# Fitting an antibody to a polar, helical surface

How do you grip a surface where acidic, basic and amide side chains sit among small nonpolar patches? Polar groups already interact well with water, so a binder that covers them has to offer new partners while also matching the shape beneath. That is the problem at this mostly helical site on a thioredoxin-like fold domain-containing protein from the PVC group.

Target sequence, possibly one domain of the protein: MRKIQVLGAGCSKCRTLAANAEQAVTDAGVEGEVVKVQEIADILAFDGVRALPALAVDGEVKACGRVLSPDEIRKLIG

Starting antibody Fv: VH: EVKLVESGGGLVKLGGSLKLSCAASGFTLSRNNMSWVRQTPEKRLELVAAIFSKEDRIYYPDTVKGLFTISRDNAKNTLYLQMSRLKSEDTALYYCTRFIASDFEIGEFDYWGQGTSVTVSS VL: DIVLTQSTSSLSASLGDRVTITCRASQDIDGELSWYQQRPDGTVKLLIYYTDVLQSGVPSRFSGSGSGTDYSLTITNLEQEDIATYFCQQSIPNSPVTFGGGTKLEIK

A model of the two together, with the target as the first chain:
Amino acid sequence: MRKIQVLGAGCSKCRTLAANAEQAVTDAGVEGEVVKVQEIADILAFDGVRALPALAVDGEVKACGRVLSPDEIRKLIG
Amino acid sequence: EVKLVESGGGLVKLGGSLKLSCAASGFTLSRNNMSWVRQTPEKRLELVAAIFSKEDRIYYPDTVKGLFTISRDNAKNTLYLQMSRLKSEDTALYYCTRFIASDFEIGEFDYWGQGTSVTVSS
Amino acid sequence: DIVLTQSTSSLSASLGDRVTITCRASQDIDGELSWYQQRPDGTVKLLIYYTDVLQSGVPSRFSGSGSGTDYSLTITNLEQEDIATYFCQQSIPNSPVTFGGGTKLEIK
């Protein structure tokens, strides 16, 4: 099961990224869980977070500082 | 390729009923958030029904609550809109749509069908 | 409900032009604004969501901007296929989604 982490303090941009990640999991047809990581201490435990919101797949940061589309996220998880 | 094809529109008398269908291909309808958006003769767009993939939660605006029913048949990969006690203001082009959501909050509508026309006459 | 006002209902421009279409919300919508293109044949496409995020497959000559209550869609290097009506839509949490009244773009 893939774990997609959306890193951010709960802003609207973070919510949009989480919605796109949910759709990407659906479109890819994989078993996956979107997890919102909102506490600063938990966010800082990820290596390579240069800006928020950030997206990680199975604990590995893949993108920072922008909202990825469902298609972009699908390519990262599939 | 994602495709949404609406059907079932037509001319209907005031107070009548009509059932619209939307055949989906290229994705599994039951895993996706689906809705109906209509465009009035004045060209205004409004959401009239939504069904979330999670928990099959359903939303209706107050204008159609108790009058319209959204449903789906997963075996047929088809979305429906049952409309009852139709009024002249229900005359519109009805689009089947997919929407993106998180936490049961509707976001954007990323796929649209071609629409099916409903005309309510007196 | 949140009212979206597109103050310009119709707009004429020449091929190659830069055009800007505006959308004003009746309250702060925190960037939760999308843009749609409706072609004359009725085909609707999502162009932009969350203010400035370009939908997959949409040409980069489309862009969005804004914050708070004031948002805009910009089209550069206008092409014949851009003849359409453009709608904004808001999606702020805890409020029903609503659409703007549309701006019809014509090529002169």
């Amino acid at each position: 099961m893939r774990k997609i982490q959306v890193l951010g303090a709960g802003c609207s941009k973070c919510r949009t990224l989480a919605a796109n990640a949910e759709q990407a999991v659906t479109d890819a047809g994989v078993e996956g869980e979107v997890v919102k990581v909102q506490e600063i201490a938990d966010i800082l435990a990820f290596d390579g977070v240069r800006a928020l919101p950030a997206l990680a797949v199975d604990g590995e940061v893949k993108a920072c500082g922008r909202v990825l589309s469902p298609d972009e996220i699908r390519k990262l998880i599939g | 390729e994602v495709k949404l094809v609406e059907s079932g529109g037509g001319l209907v008398k005031l107070g009548g009923s009509l059932k619209l269908s939307c055949a989906a291909s290229g994705f599994t309808l039951s895993r996706n958030n689906m809705s109906w958006v209509r465009q009035t003769p004045e060209k205004r767009l409004e959401l009239v029904a939504a069904i979330f993939s999670k928990e099959d939660r359903i939303y209706y605006p107050d204008t159609v609550k108790g009058l319209f029913t959204i449903s789906r048949d997963n075996a047929k990969n088809t979305l429906y809109l049952q409309m009852s006690r139709l009024k002249s203001e229900d005359t519109a082009l009805y689009y089947c749509t997919r929407f993106i959501a998180s936490d049961f909050e509707i976001g954007e509508f990323d796929y649209w069908g071609q629409g099916t026309s409903v005309t309510v006459s007196s | 409900d949140i009212v979206l006002t597109q103050s310009t209902s119709s707009l004429s421009a020449s091929l190659g032009d830069r055009v800007t279409i505006t959308c004003r919300a009746s309250q702060d919508i925190d960037g939760e604004l999308s843009w749609y293109q409706q072609r004359p044949d009725g085909t609707v496409k999502l162009l932009i969501y969350y203010t400035d995020v370009l939908q997959s497959g949409v040409p980069s000559r489309f862009s969005g901007s804004g914050s708070g209550t004031d948002y805009s869609l910009t089209i550069t290097n206008l092409e014949q296929e851009d003849i359409a009506t453009y709608f904004c839509q808001q999606s702020i949490p805890n409020s029903p989604v609503t659409f703007g009244g549309g701006t019809k773009l014509e090529i002169k």

HC and LC mark the antibody's heavy and light chains, each numbered sequentially. All structures and changes in binding here come from computation, not measurement. Each mutant is made from the reference, the best design so far, and compared with it.

## 1. LC V53L

Can you tell whether LC V53L improves or worsens binding?

Result: It improves predicted binding greatly, and the mutant becomes the reference.

In CDR-L2, valine and leucine both rest against target V67. Leucine's longer reach may suit that nonpolar spot in this design, but the contacts do not explain so large a gain.

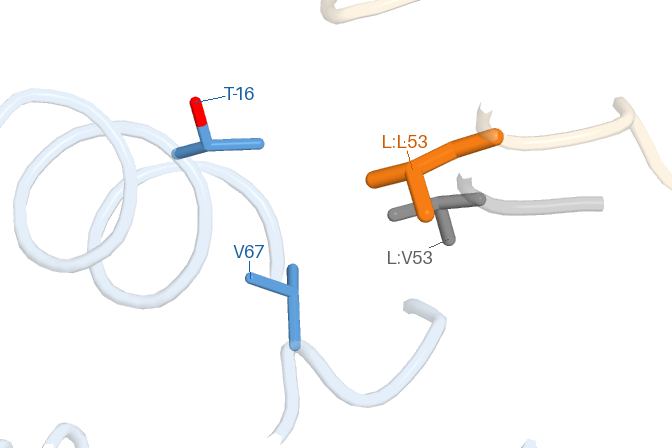
LC V53L, with the old side chain gray, the new one orange, and target T16 and V67 blue. Dashes in these pictures mark polar contacts in a single prediction; the text follows the consensus of the predictions, so the two can differ.

## 2. HC A101L

Should you expect HC A101L to leave binding intact, or change it?

Result: Expect a change, much for the worse. The reference stays.

This CDR-H3 alanine only grazes target A19 and E22. With leucine, the complex cannot be modelled reliably, so there are no new contacts to inspect. Possibly the larger side chain has no room beside the helix.

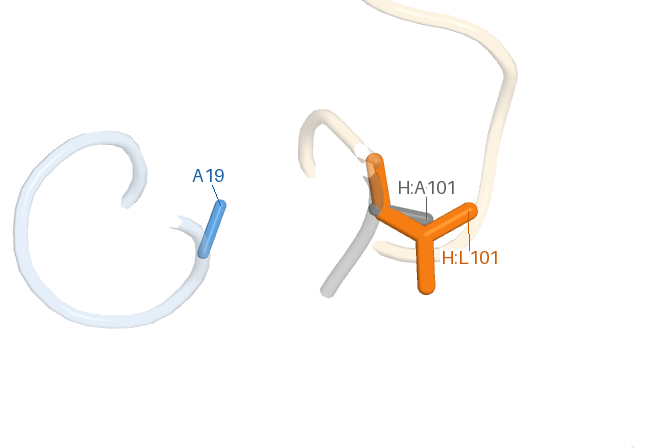
HC A101L beside target A19.

## 3. HC I100R and LC E32D

A quick check on HC I100R with LC E32D: gain, loss, or wash?

Result: A large predicted gain. Both edits enter the reference.

In CDR-H3, isoleucine lies against target A19 and Q23. Arginine keeps Q23, reaches target P70 and hydrogen-bonds to target N20, as suits a long chain with a polar tip. In CDR-L1, the shorter aspartate retains the salt bridge to target R15 but gives up contact with target S12. HC R98 also loses its contact with Q23. Since the edits arrive together, neither can claim the gain alone.

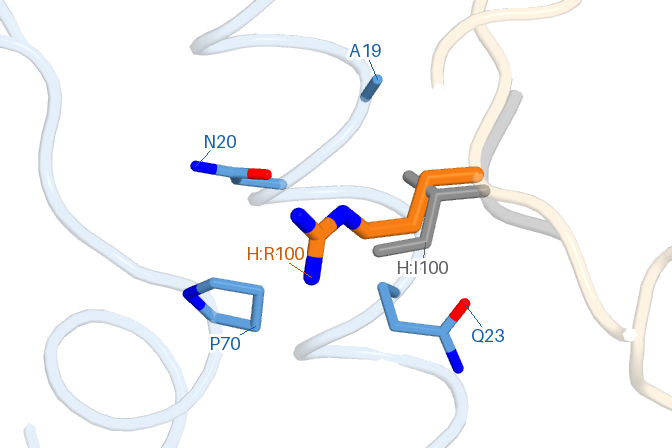
HC I100R among target A19, N20, Q23 and P70.

## 4. LC Y50M

Is LC Y50M likely to reinforce the interaction?

Result: Yes, it is predicted to, and the edit is carried forward.

Both CDR-L2 side chains cover target S12, K13 and T16. With methionine, nearby LC D30 also settles against S12 and gains a hydrogen bond to its backbone. A flexible chain in place of a rigid ring may let the loops seat better.

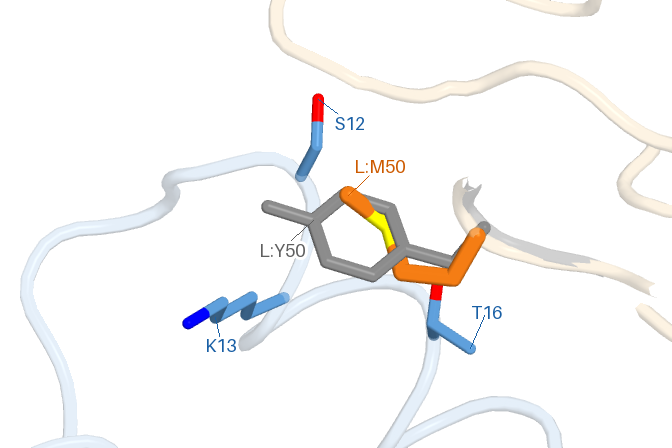
LC Y50M with target S12, K13 and T16.

## 5. LC L53V

Does the LC L53V mutant bind more tightly than the reference?

Result: No, about as tightly in the prediction. Leucine stays.

Restoring valine leaves only a glancing contact with target V67, yet does not undo the gain from mutant 1. Leucine's value may depend on the rest of the interface, which has since changed.

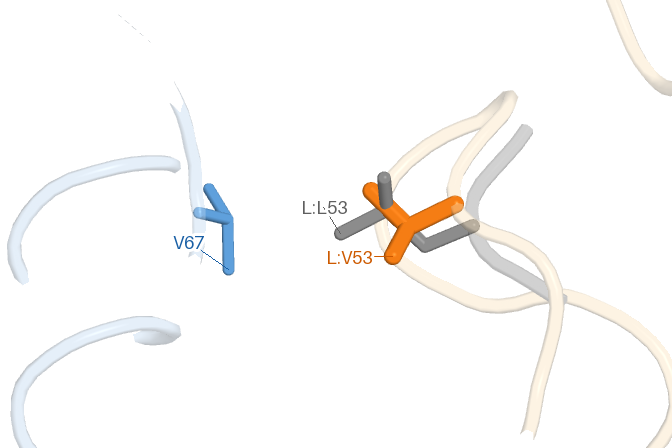
LC L53V beside target V67.

## 6. HC S102F

Suppose you swap in HC S102F. Would that be an upgrade?

Result: No, more of a predicted wash, so serine remains.

This CDR-H3 serine sits against target A18 and A19 and hydrogen-bonds to target K36. Phenylalanine spreads further, over target E22, V34 and K36, but cannot make that bond. HC D103 also loses its packing and salt bridge with K36. Broader contact and lost polar pairing may cancel.

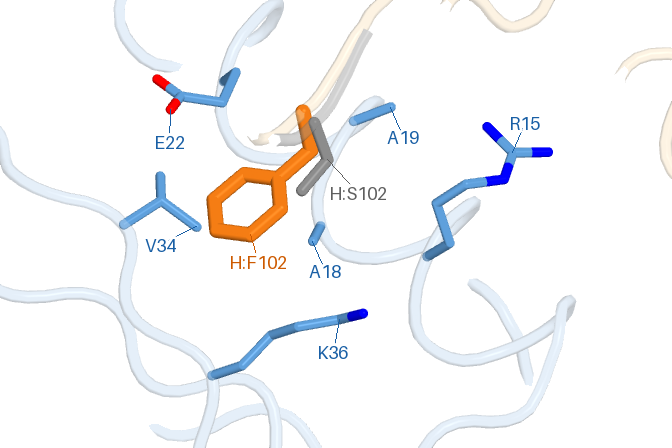
HC S102F with target R15, A18, A19, E22, V34 and K36.

## 7. LC M50L

Does LC M50L improve or worsen binding?

Result: Neither; the prediction looks neutral, and methionine stays.

Leucine keeps target S12, K13 and T16 and adds target V67, to no clear benefit. Either nonaromatic, hydrophobic side chain seems adequate at this CDR-L2 position.

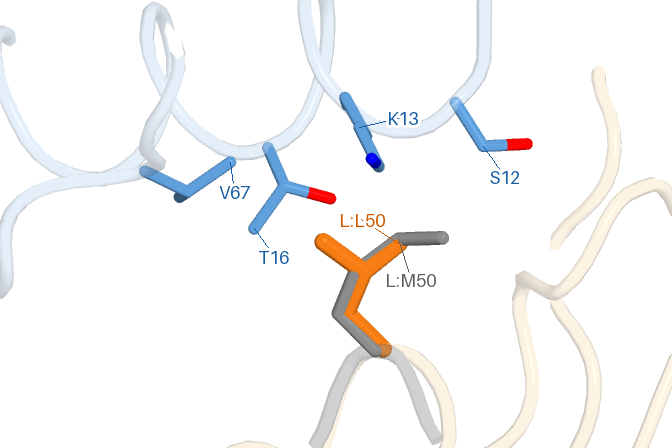
LC M50L with target S12, K13, T16 and V67.

## 8. LC I92F

Would you expect LC I92F to change binding, or leave it intact?

Result: It leaves computed binding about intact and is not kept.

The CDR-L3 isoleucine only brushes target R15, and phenylalanine finds no lasting partner, suggesting a peripheral position. LC D30 loses its hydrogen bond to the target S12 backbone without evident cost.

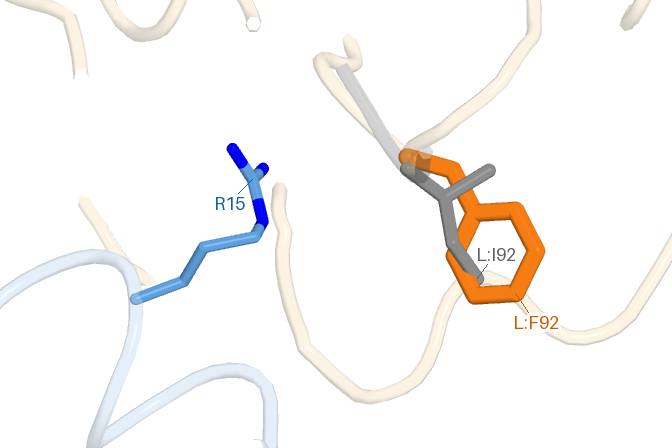
LC I92F near target R15.

## 9. HC R100V

What is your call on HC R100V: gain, loss, or wash?

Result: A large predicted loss. The reference keeps arginine.

Valine meets target A19 and Q23, as the original isoleucine does, but loses target P70 and the hydrogen bond to target N20. Elsewhere, the salt bridge from LC D32 to target R15 disappears, as does HC D103's packing against target K36. Arginine's reach and polarity may help position the wider interface.

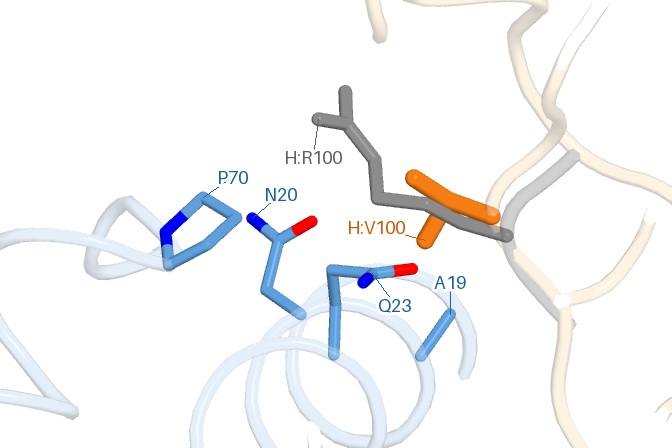
HC R100V among target A19, N20, Q23 and P70.

## 10. LC P93E

Is the interaction likely to be strengthened by LC P93E?

Result: No, it is predicted to stay much as it is. Proline remains.

Both CDR-L3 residues lean on target R15, and glutamate forms no salt bridge despite its opposite charge. LC D32 picks up contact with target S12, with little apparent effect.

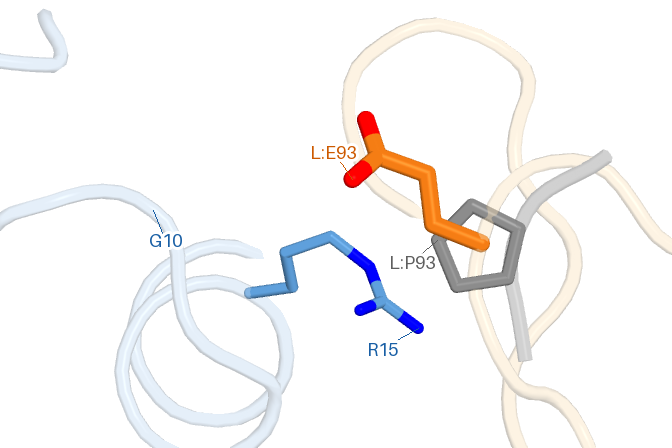
LC P93E with target G10 and R15.

## 11. HC R31K and LC I92N

Does the mutant carrying HC R31K and LC I92N bind more tightly than the reference?

Result: No, its modelled binding is about equal. Neither edit is kept.

In CDR-H1, arginine skims target V25, T26, G29 and V30, while lysine skims only T26. In CDR-L3, asparagine loses isoleucine's faint contact with target R15, and LC D30 again loses its bond to the target S12 backbone. Both edited positions appear marginal.

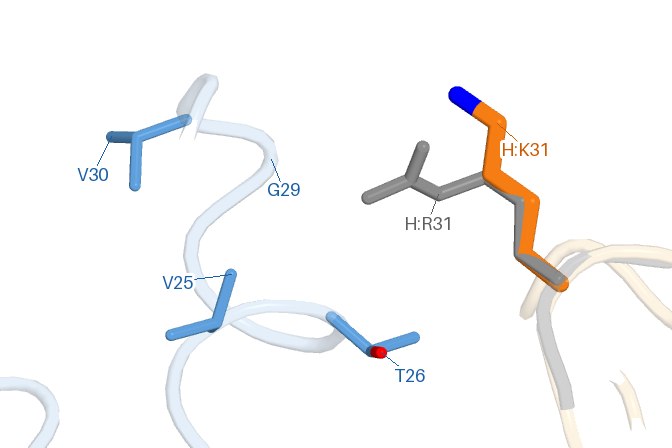
HC R31K near target V25, T26, G29 and V30.

## 12. HC R100F and LC S56Y

Suppose you introduce HC R100F and LC S56Y. Is that an upgrade?

Result: No, a predicted downgrade. The reference stands.

Phenylalanine covers target A19, N20, Q23 and P70 but lacks arginine's hydrogen bond to N20. In CDR-L2, serine and tyrosine alike hardly reach target D71. The missing bond is a plausible cause, consistent with mutant 9, though the paired edits leave this unproven.

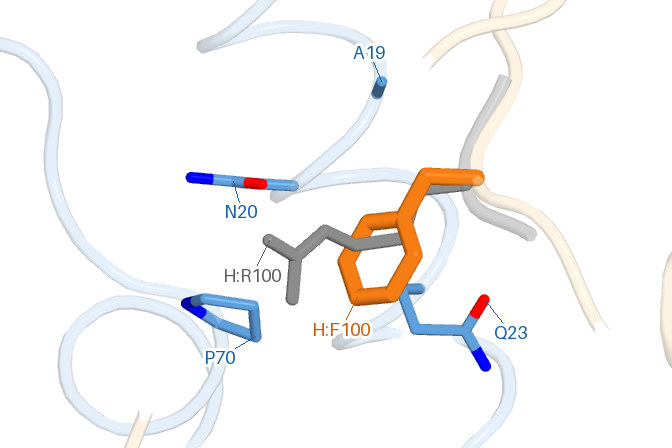
HC R100F among target A19, N20, Q23 and P70.

## 13. LC I29V

Can you tell whether LC I29V helps or harms binding?

Result: Neither; it is predicted to be neutral, and isoleucine stays.

Both CDR-L1 residues scarcely meet target S12. Neighboring LC D30 loses the S12 contacts gained in mutant 4, which suggests that they alone do not explain that improvement.

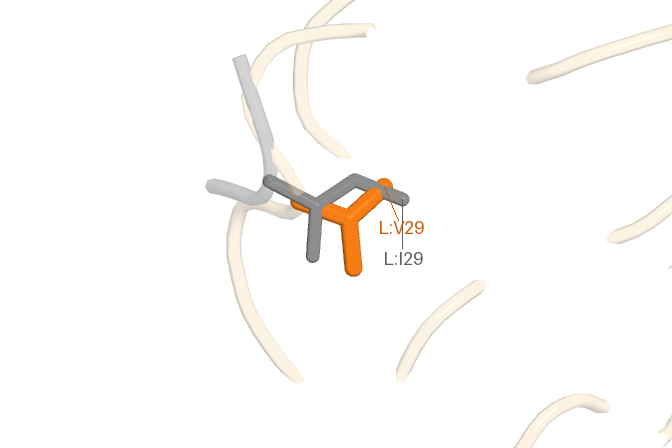
LC I29V, with no target residue close enough to draw.

## 14. HC D110G and LC Y49F

Should you expect HC D110G with LC Y49F to preserve binding, or change it?

Result: Expect a large change for the worse. Both edits are dropped.

At framework position LC 49, phenylalanine still contacts target T16 but lacks the hydroxyl that bonds to target N20. In CDR-H3, glycine loses aspartate's slight contact with target Q23, and HC D103 no longer nestles against target K36. The missing hydroxyl, a loop loosened by glycine, or both could be responsible.

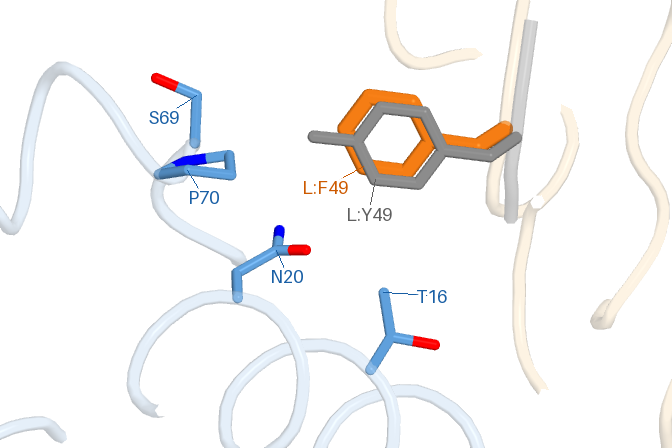
LC Y49F with target T16, N20, S69 and P70.

## 15. HC S102A

A quick check on HC S102A: gain, loss, or wash?

Result: A predicted wash. Serine is retained.

Alanine still fits against target A18 and A19 but drops the hydrogen bond to target K36. That bond seems dispensable, perhaps because HC D103 still pairs with the lysine.

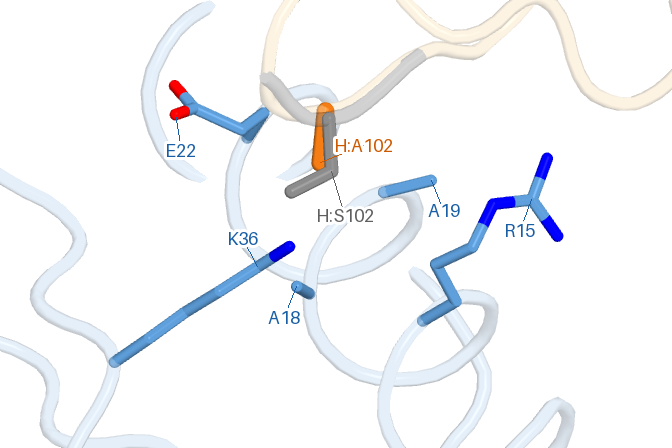
HC S102A with target R15, A18, A19, E22 and K36.

## What this target wants

The best design is mutant 4, which carries HC I100R and LC E32D, Y50M and V53L. It is predicted to bind far better than the start, with a confidently modelled interface.

Final sequence: VH: EVKLVESGGGLVKLGGSLKLSCAASGFTLSRNNMSWVRQTPEKRLELVAAIFSKEDRIYYPDTVKGLFTISRDNAKNTLYLQMSRLKSEDTALYYCTRFRASDFEIGEFDYWGQGTSVTVSS VL: DIVLTQSTSSLSASLGDRVTITCRASQDIDGDLSWYQQRPDGTVKLLIYMTDLLQSGVPSRFSGSGSGTDYSLTITNLEQEDIATYFCQQSIPNSPVTFGGGTKLEIK

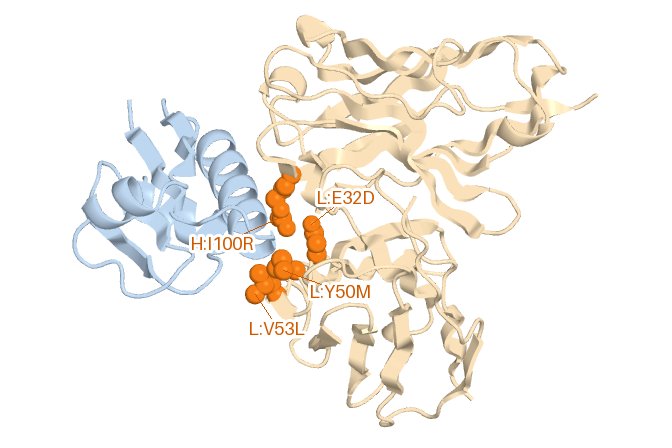
The final complex, with the target pale blue, the binder pale orange and the changed side chains as orange spheres.

The predictions favor hydrogen-bonding partners for target N20: arginine at HC 100, which also spans target Q23 and P70, and, less certainly, tyrosine at LC 49. Around them, HC K54, HC R98, HC D103 and LC D32 offer opposite charges to target E22, D27, K36 and R15, respectively. HC N32 hydrogen-bonds to target Q23 and LC D30 to target S12. These surrounding residues are never edited alone, so their individual worth is unknown.

For nonpolar contact, the predictions favor methionine or leucine at LC 50, over target S12, K13 and T16. Leucine suits LC 53 beside target V67, although valine does about as well in the final setting. Modelled binding tolerates the substitutions tried at HC 31 and 102 and at LC 29, 92 and 93. The predictions argue against enlarging alanine to leucine at HC 101, placing a purely hydrophobic residue at HC 100, or combining HC D110G with LC Y49F.